Mutating a nanobody against a DUF6438 domain-containing protein from Clostridiaceae

Target sequence: MSGLIEKADIREITLERTMSYGRFPVYKIIFRNDGTAIYEGKDNVEKIGRYIGEIDKNDFNWLVELINKLNFLDLDDNYSLNESESASVITTVEYDGKRKRVANHAEAGPMELWTIEKVIDGIIFDIYWENEDEVGAE

Starting nanobody, numbered sequentially along the chain: QVQLVESGGGLVQAGGSLRLSCAASGFTISFNNMYWYRQAPGKEREWVAAISWYRGRTEYADSVKGRFTISRDNAKNTVYLQMNSLKPEDTAVYYCYVYGYAAYWGQGTQVTVSA

The predicted pose of the binder on its target:
């Protein structure tokens, strides 16, 4: 019986935009399968510091479906072009006790990777973020 | 080649309105969050408004909430900023902004609000 394909049990999805020579946004976002969302803004972003929000279950499930259907887990670990002023985008998926990390520098990665990155950035914007210090103080 | 070209700035009296446009080329705004920033003389560039590509959610700086509206027309690859109830404090160069693997700014359009 071969009609069923086992899907990775994805627990956590992380996107990070890292420092480069230019003045690019530097931030990290974490989505968890329990609905937790964590945003950490470091530089050239509107929100500096740590923020907590909730990812819509349908959005998380949609992102998981994309990761599986676009074969993210089979991508190379690194994609690079020779461009000194471009940023890197690092996408990490934690699944089945394992971790797949893909670094994408200067648009070098395939369309599947670009699609996942853009979906994550769209979802980030639609979350209502609360500053962690304010939440922690209550 | 990514380009952002703002237009629609000008001189207006306090209480007036202006509509800024940002024509994008070299990429599609359909899959990119889009931003407006402004820079007054002697001040750092500050964020004004943003619009999501995913569900079109908008966000505004507190200083412009209720007065400014960001919108997009994906068919024209253009972002707009409708500015109502303008105040002298809104005087600035207004910039359209997008980022991906690099940050792209338009050339800016001057908005001057006289008392």
């Amino acid at each position: 019986m071969s009609g069923l394909i086992e899907k990775a049990d994805i627990r956590e999805i992380t996107l990070e935009r890292t420092m480069s020579y230019g003045r690019f946004p530097v931030y990290k976002i974490i989505f968890r399968n329990d609905g937790t969302a964590i945003y950490e803004g470091k530089d050239n972003v509107e929100k500096i510091g740590r923020y907590i929000g909730e990812i819509d279950k349908n959005d998380f499930n949609w992102l998981v479906e994309l990761i599986n259907k676009l074969n993210f887990l089979d991508l190379d670990d690194n994609y690079s072009l020779n461009e000194s002023e471009s940023a890197s985008v690092i996408t990490t998926v934690e699944y089945d006790g394992k971790r797949k990390r893909v670094a994408n520098h200067a648009e070098a990665g395939p369309m599947e990777l670009w699609t996942i990155e853009k979906v994550i950035d769209g979802i980030i914007f639609d979350i209502y973020w609360e500053n962690e210090d304010e939440v922690g103080a209550e | 080649q990514v380009q952002l070209v703002e237009s629609g700035g000008g001189l207006v009296q306090a209480g007036g309105s202006l509509r800024l446009s940002c024509a994008a080329s070299g990429f599609t705004i359909s899959f990119n969050n889009m931003y407006w920033y402004r820079q007054a003389p002697g001040k750092e560039r500050e964020w004004v408004a943003a619009i999501s590509w995913y569900r079109g959610r908008t966000e505004y700086a507190d200083s412009v909430k209720g007065r400014f509206t960001i919108s997009r027309d994906n068919a024209k690859n253009t972002v707009y900023l409708q500015m109502n109830s303008l105040k002298p404090e809104d005087t600035a160069v207004y910039y359209c902004y997008v980022y991906g693997y690099a940050a792209y700014w338009g050339q800016g359009t001057q908005v001057t609000v006289s008392a």

All structures and changes in binding described here were computed, and none was checked by experiment.

1. The first design carried N32L/Y54R. In the starting binder, Asn32 of CDR1 hydrogen-bonded to target Lys118, while Tyr54 of CDR2 hydrogen-bonded to target Asp59 and lay against Trp62, Gly122 and Ile123. In silico, affinity declined sharply relative to the start. No reliable bound structure emerged. Leucine cannot form the side-chain bond of asparagine, and arginine lacks an aromatic face, so either mutation could have been responsible.

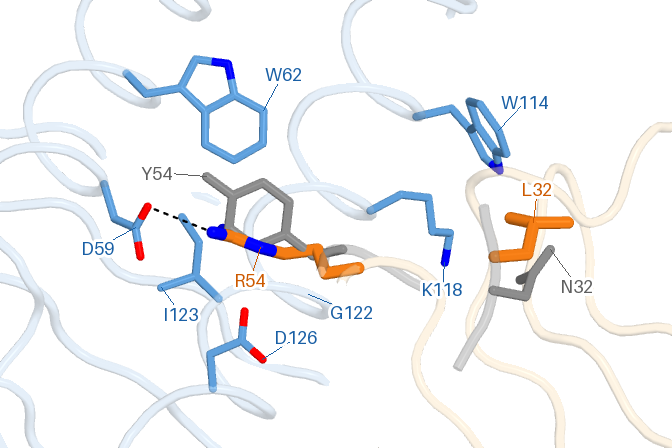
N32L/Y54R near target Asp59, Trp62 and Lys118, with old side chains in gray, new ones in orange and target residues in blue. Only one of the repeated predictions is pictured each time, with dashes for its possible hydrogen bonds; the text goes by what most predictions agree on, which may be fewer bonds.

2. Y99F/G100K altered CDR3. Binder Tyr99 rested against target Arg17, Pro25 and Tyr27 and hydrogen-bonded to the last, while the backbone of binder Gly100 bonded to target Arg17. Predicted affinity went down steeply from that of the starting design. The binder could not be placed with confidence. A lysine near target Arg17 might have brought crowding and charge repulsion, but its effect was not isolated.

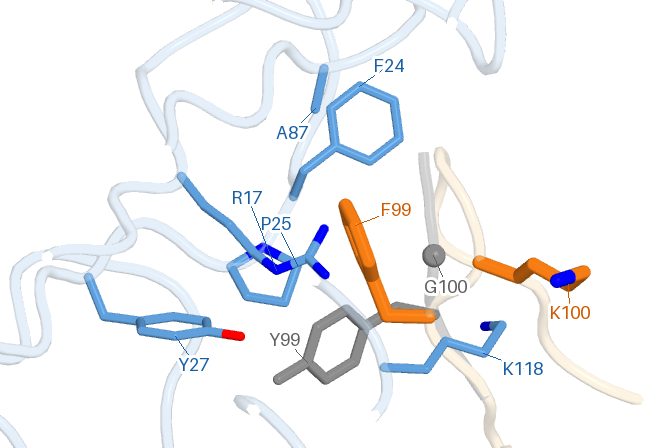
Y99F/G100K laid onto the earlier design's pose, with target Arg17, Pro25 and Tyr27.

3. Y99F alone removed the hydroxyl through which binder Tyr99 bonded to target Tyr27. The predicted outcome was a large loss of affinity against the start. Phenylalanine still touched target Arg17, Pro25 and Tyr27, but the hydrogen bond was gone. This suggested that a bulky ring without a polar tip suited the site poorly.

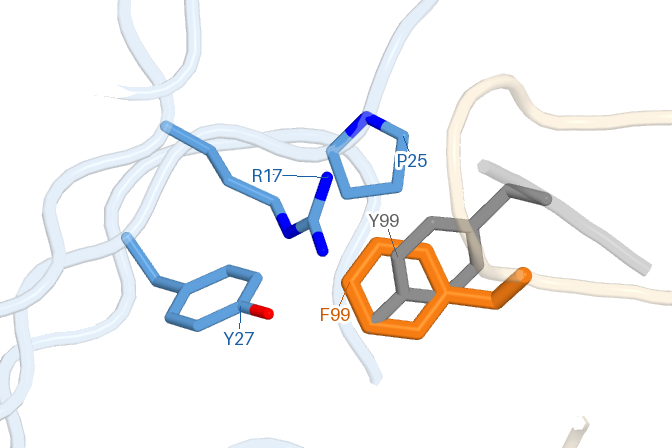
Y99F beside target Arg17, Pro25 and Tyr27.

4. Y54N/Y101F changed two binder tyrosines. Tyr54 sat on the target patch around Asp59 and Trp62. Tyr101, in CDR3, contacted target Val89, Ala106 and Glu107, hydrogen-bonded to Asn104 and Glu117, and paired backbones with Ala87. Placed in the starting design, the mutations seemed strongly unfavorable to modelled binding. There was no dependable complex to inspect, although reduced packing at position 54 and the missing hydroxyl at 101 were both plausible causes.

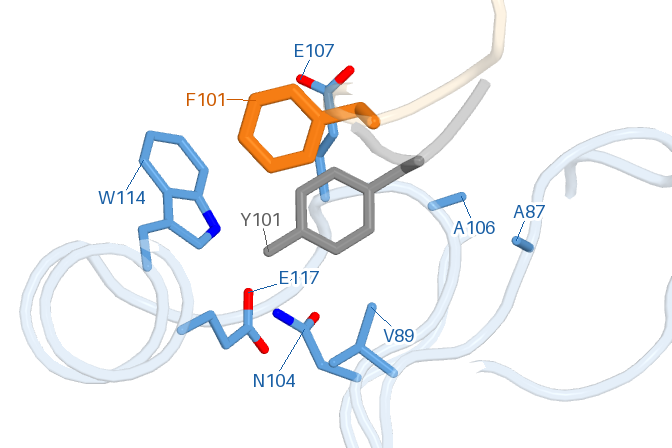
Y101F laid onto the earlier design's pose, with target Ala87, Asn104 and Glu117.

5. T58I/Y104H replaced binder Thr58 in CDR2 and Tyr104 in CDR3, neither of which touched the target consistently. The pair left the binder's predicted hold looser than at the start. Ile58 made no stable contact. Binder His104 and the Ala102 backbone gained hydrogen bonds to target Glu107, and binder Tyr97 met target Pro25. However, binder Gly100 lost its bond to target Arg17, and binder Tyr101 lost its packing with target Val89 and its bond to Asn104. The loop appeared to have traded existing contacts for less useful ones.

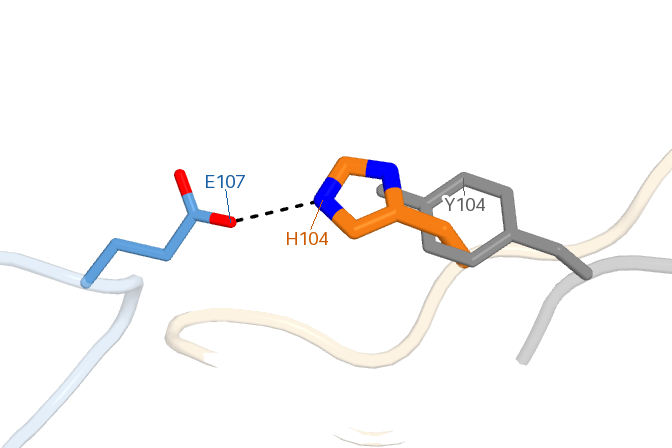
Y104H and target Glu107.

6. In F31L/R57Q, the replaced CDR1 residue, Phe31, had only grazed target Lys118. Arg57 of CDR2 had lain along target Phe125, Asp126 and Tyr128, bonding to the backbone of Asp126 and Ile127. Computed affinity fell far below that of the start. No convincing binding geometry was found. The shorter, neutral glutamine may have failed to reach the target backbone, though F31L could also have contributed.

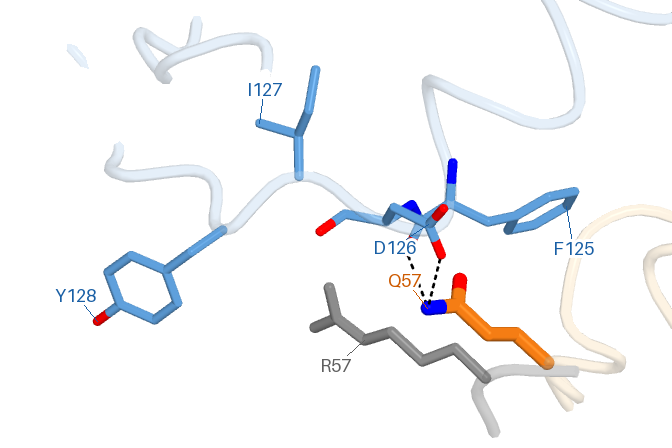
R57Q alongside target Phe125, Asp126, Ile127 and Tyr128.

7. S52E/T58Y enlarged two CDR2 residues: Ser52, which touched target Phe125, and Thr58, which had no lasting partner. Predicted affinity dropped greatly compared with the start. The binder's placement became uncertain. A glutamate might have been too large beside target Phe125, or repelled by nearby Asp126, but the new tyrosine could not be excluded as a cause.

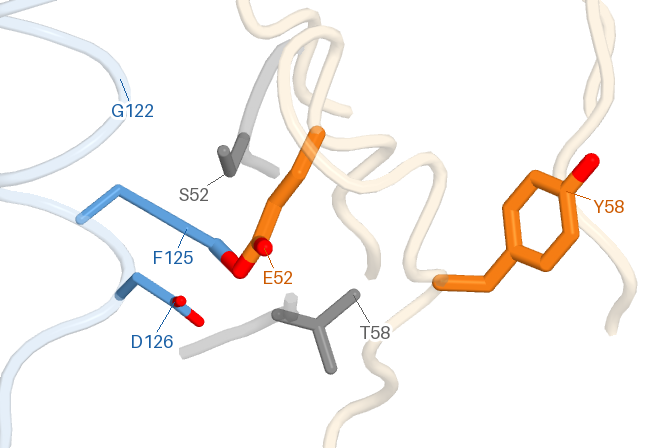
S52E/T58Y with target Gly122, Phe125 and Asp126.

8. N33P/S52N changed two binder residues that both contacted target Phe125. Asn33, in CDR1, also hydrogen-bonded to the backbone of target Asp121. For this pair, the prediction was a large loss of affinity relative to the start. It yielded no trustworthy structure. Proline cannot donate a hydrogen bond and might have reshaped CDR1, while asparagine added bulk at position 52.

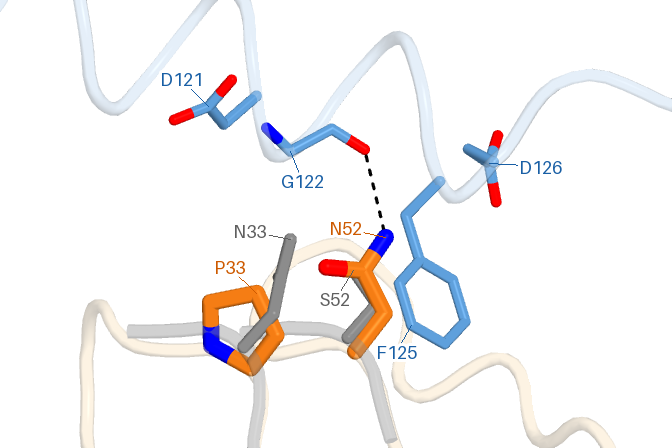
N33P/S52N near target Asp121, Gly122 and Phe125.

9. F31Y/R57F returned to binder Phe31, at the edge of target Lys118, and binder Arg57, which bonded to the target backbone at Asp126 and Ile127. In the starting design, the combination appeared highly unfavorable to predicted binding. Tyr31 still only brushed target Lys118. Phe57 kept contact with target Phe125 and Asp126 but lost Tyr128 and both hydrogen bonds. This hinted that a ring could not replace arginine's hydrogen-bond donors, although neither mutation was tested alone.

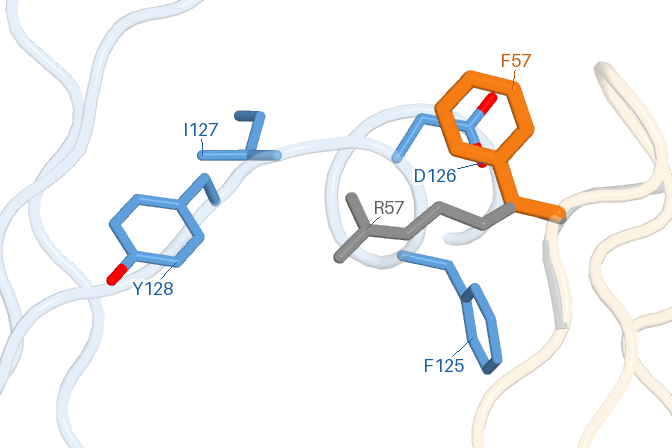
R57F with target Phe125, Asp126, Ile127 and Tyr128.

10. Y35W/S52G enlarged Tyr35 of CDR1, which leaned on target Glu46, and removed the side chain of binder Ser52, next to target Phe125. The pair left the modelled hold much tighter than at the start and became the best design so far. The contacts did not explain why, since Trp35 and Gly52 only skimmed those same partners. Glycine may have given CDR2 more room or flexibility, consistent with the poor results of larger residues there, but the credit could not be divided.

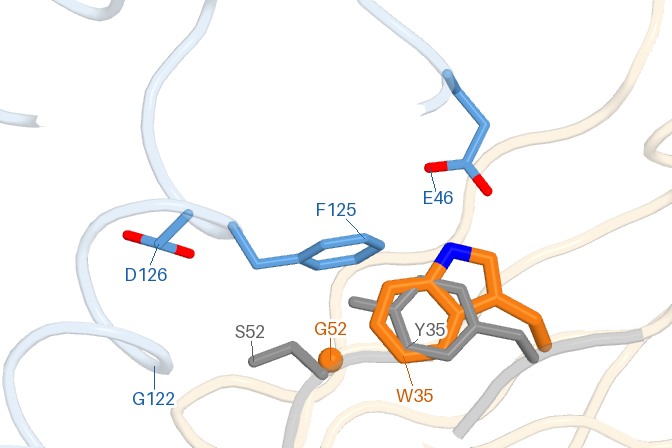
Y35W/S52G near target Glu46, Gly122 and Phe125.

11. W35R/G52W changed the same two binder positions, now in light contact with target Glu46 and Phe125, respectively. In silico, affinity declined severely relative to the best design so far. No bound arrangement was credible, so there was no evidence that arginine paired with target Glu46. Tryptophan at position 52 fitted the pattern of poorly tolerated bulk, though again it came with a second mutation.

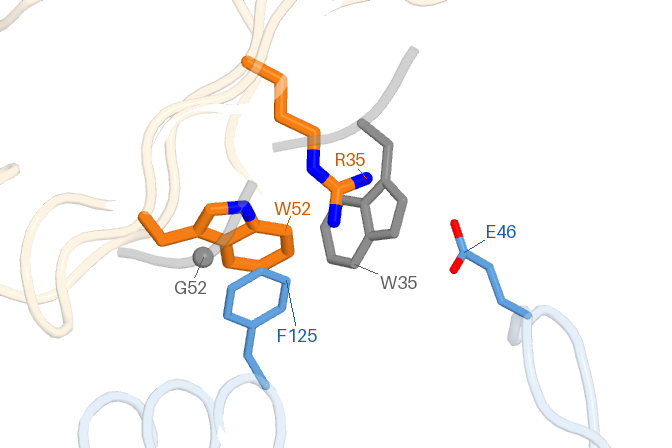
W35R/G52W beside target Glu46 and Phe125.

12. W53Q was made in the Y35W/S52G design, where Trp53 of CDR2 covered target Lys118 and Gly122 and hydrogen-bonded to the Lys118 backbone. Predicted affinity went down sharply. This single mutation was enough to leave the complex ill-defined. A glycine exposes a flat patch on a helix, and the broad indole ring probably covered target Gly122 in a way that a flexible, polar glutamine could not.

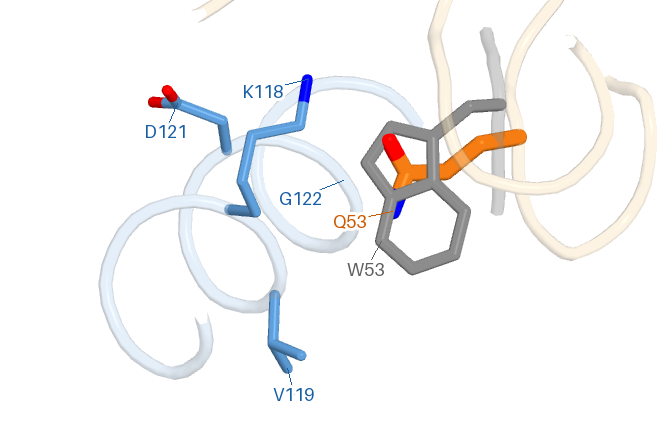
W53Q with target Lys118, Val119, Asp121 and Gly122.

13. A103I enlarged Ala103 of CDR3, which touched only target Phe24. The predicted outcome was a gain of affinity over Y35W/S52G, and the mutation was carried forward. Isoleucine spanned target Arg23, Phe24 and Pro25, and elsewhere binder Trp35 came into contact with target Phe125. The branched hydrophobic side chain probably buried more of this target loop than a methyl group could.

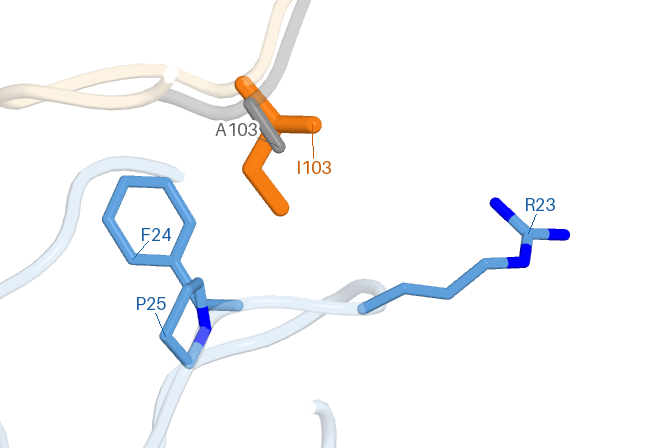
A103I beside target Arg23, Phe24 and Pro25.

14. Y54V/Y99Q was added to Y35W/S52G/A103I. Binder Tyr54 had bonded to target Asp59 and touched Trp62, Gly122, Ile123 and Asp126. Binder Tyr99 had bonded to target Tyr27 and touched Arg17 and Pro25. The pair seemed favorable to computed binding and joined the best design so far. Val54 retained only target Trp62 and Gly122, and Gln99 only target Pro25. Binder Arg57 lost packing with target Asp126 and its bond to Ile127, and binder Glu59 lost a salt bridge to target Lys47. In exchange, binder Tyr101 gained packing with target Phe24 and Ala87 and a bond to the Ala87 backbone. The contacts did not readily explain the gain. Perhaps glutamine, unlike the rigid, nonpolar phenylalanine tried earlier, let CDR3 settle differently, or perhaps valine outweighed a cost at position 99.

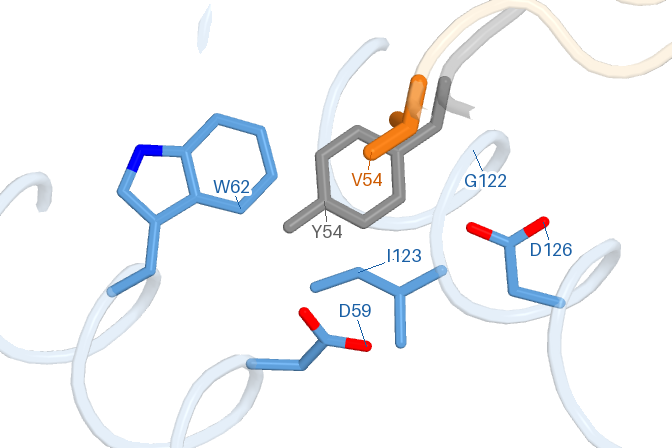
Y54V among target Asp59, Trp62, Gly122, Ile123 and Asp126.

15. Y101G/I103N changed two CDR3 residues. Binder Tyr101 lay against target Phe24, Ala87, Ala106 and Glu107, bonding to the backbones of both alanines. Binder Ile103 touched target Arg23, Pro25 and Asn44 and paired backbones with Arg23. The mutations left the predicted hold looser than in the best design so far. The Gly101 backbone bonded to target Glu107, while Asn103 bonded to the backbones of target Arg23 and Asn44 and still touched Pro25. Framework Tyr37 gained packing and a hydrogen bond with target Glu46. These polar contacts apparently did not repay the loss of two large packing surfaces.

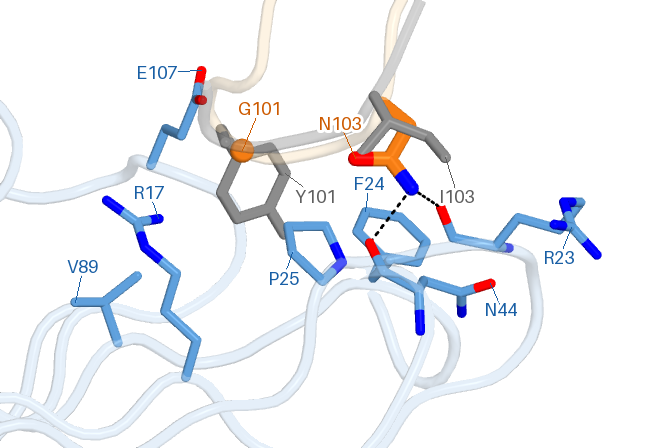
Y101G/I103N near target Arg23, Phe24, Pro25, Asn44 and Glu107.

The best design overall was design 14, which carried Y35W/S52G/Y54V/Y99Q/A103I. It had a confidently modelled interface and was predicted to bind far better than the start.

Final sequence: QVQLVESGGGLVQAGGSLRLSCAASGFTISFNNMWWYRQAPGKEREWVAAIGWVRGRTEYADSVKGRFTISRDNAKNTVYLQMNSLKPEDTAVYYCYVQGYAIYWGQGTQVTVSA

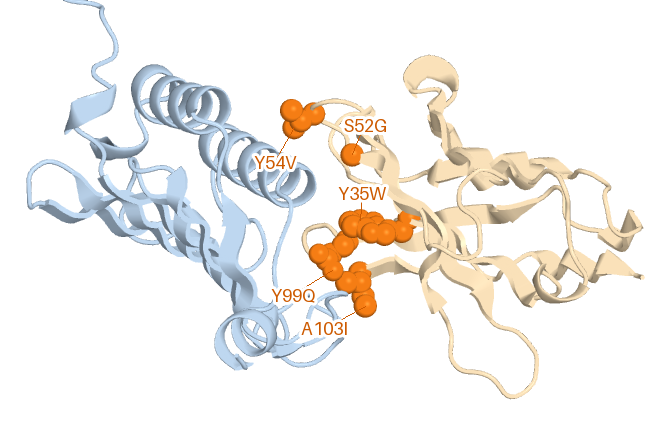
The final complex, with the target in pale blue, the binder in pale orange and the side chains that differ from the start as orange spheres.

The predictions favored a binder that covered two regions of this target. At the helical face from target Lys118 to Asp126, binder Trp53 was the clearest requirement. The preferred combination around it had tryptophan at 35, glycine at 52 and a compact valine at 54. Binder Asn32, Asn33 and Arg57 supplied hydrogen bonds, and binder Arg55 formed salt bridges with target Asp59 and Asp126. Around the target loop from Arg23 to Pro25, the predictions favored a branched hydrophobic residue at binder position 103 and, on evidence from paired mutations only, tyrosine at 101 and polar glutamine at 99.

The clearest things to avoid in the binder were glutamine at 53 and phenylalanine at 99. Designs that enlarged position 52, or replaced Asn32, Asn33, Arg57 or Gly100, also fared poorly, though always with a second mutation present. Added hydrogen bonds did not ensure tighter predicted binding when they came at the expense of CDR3 packing.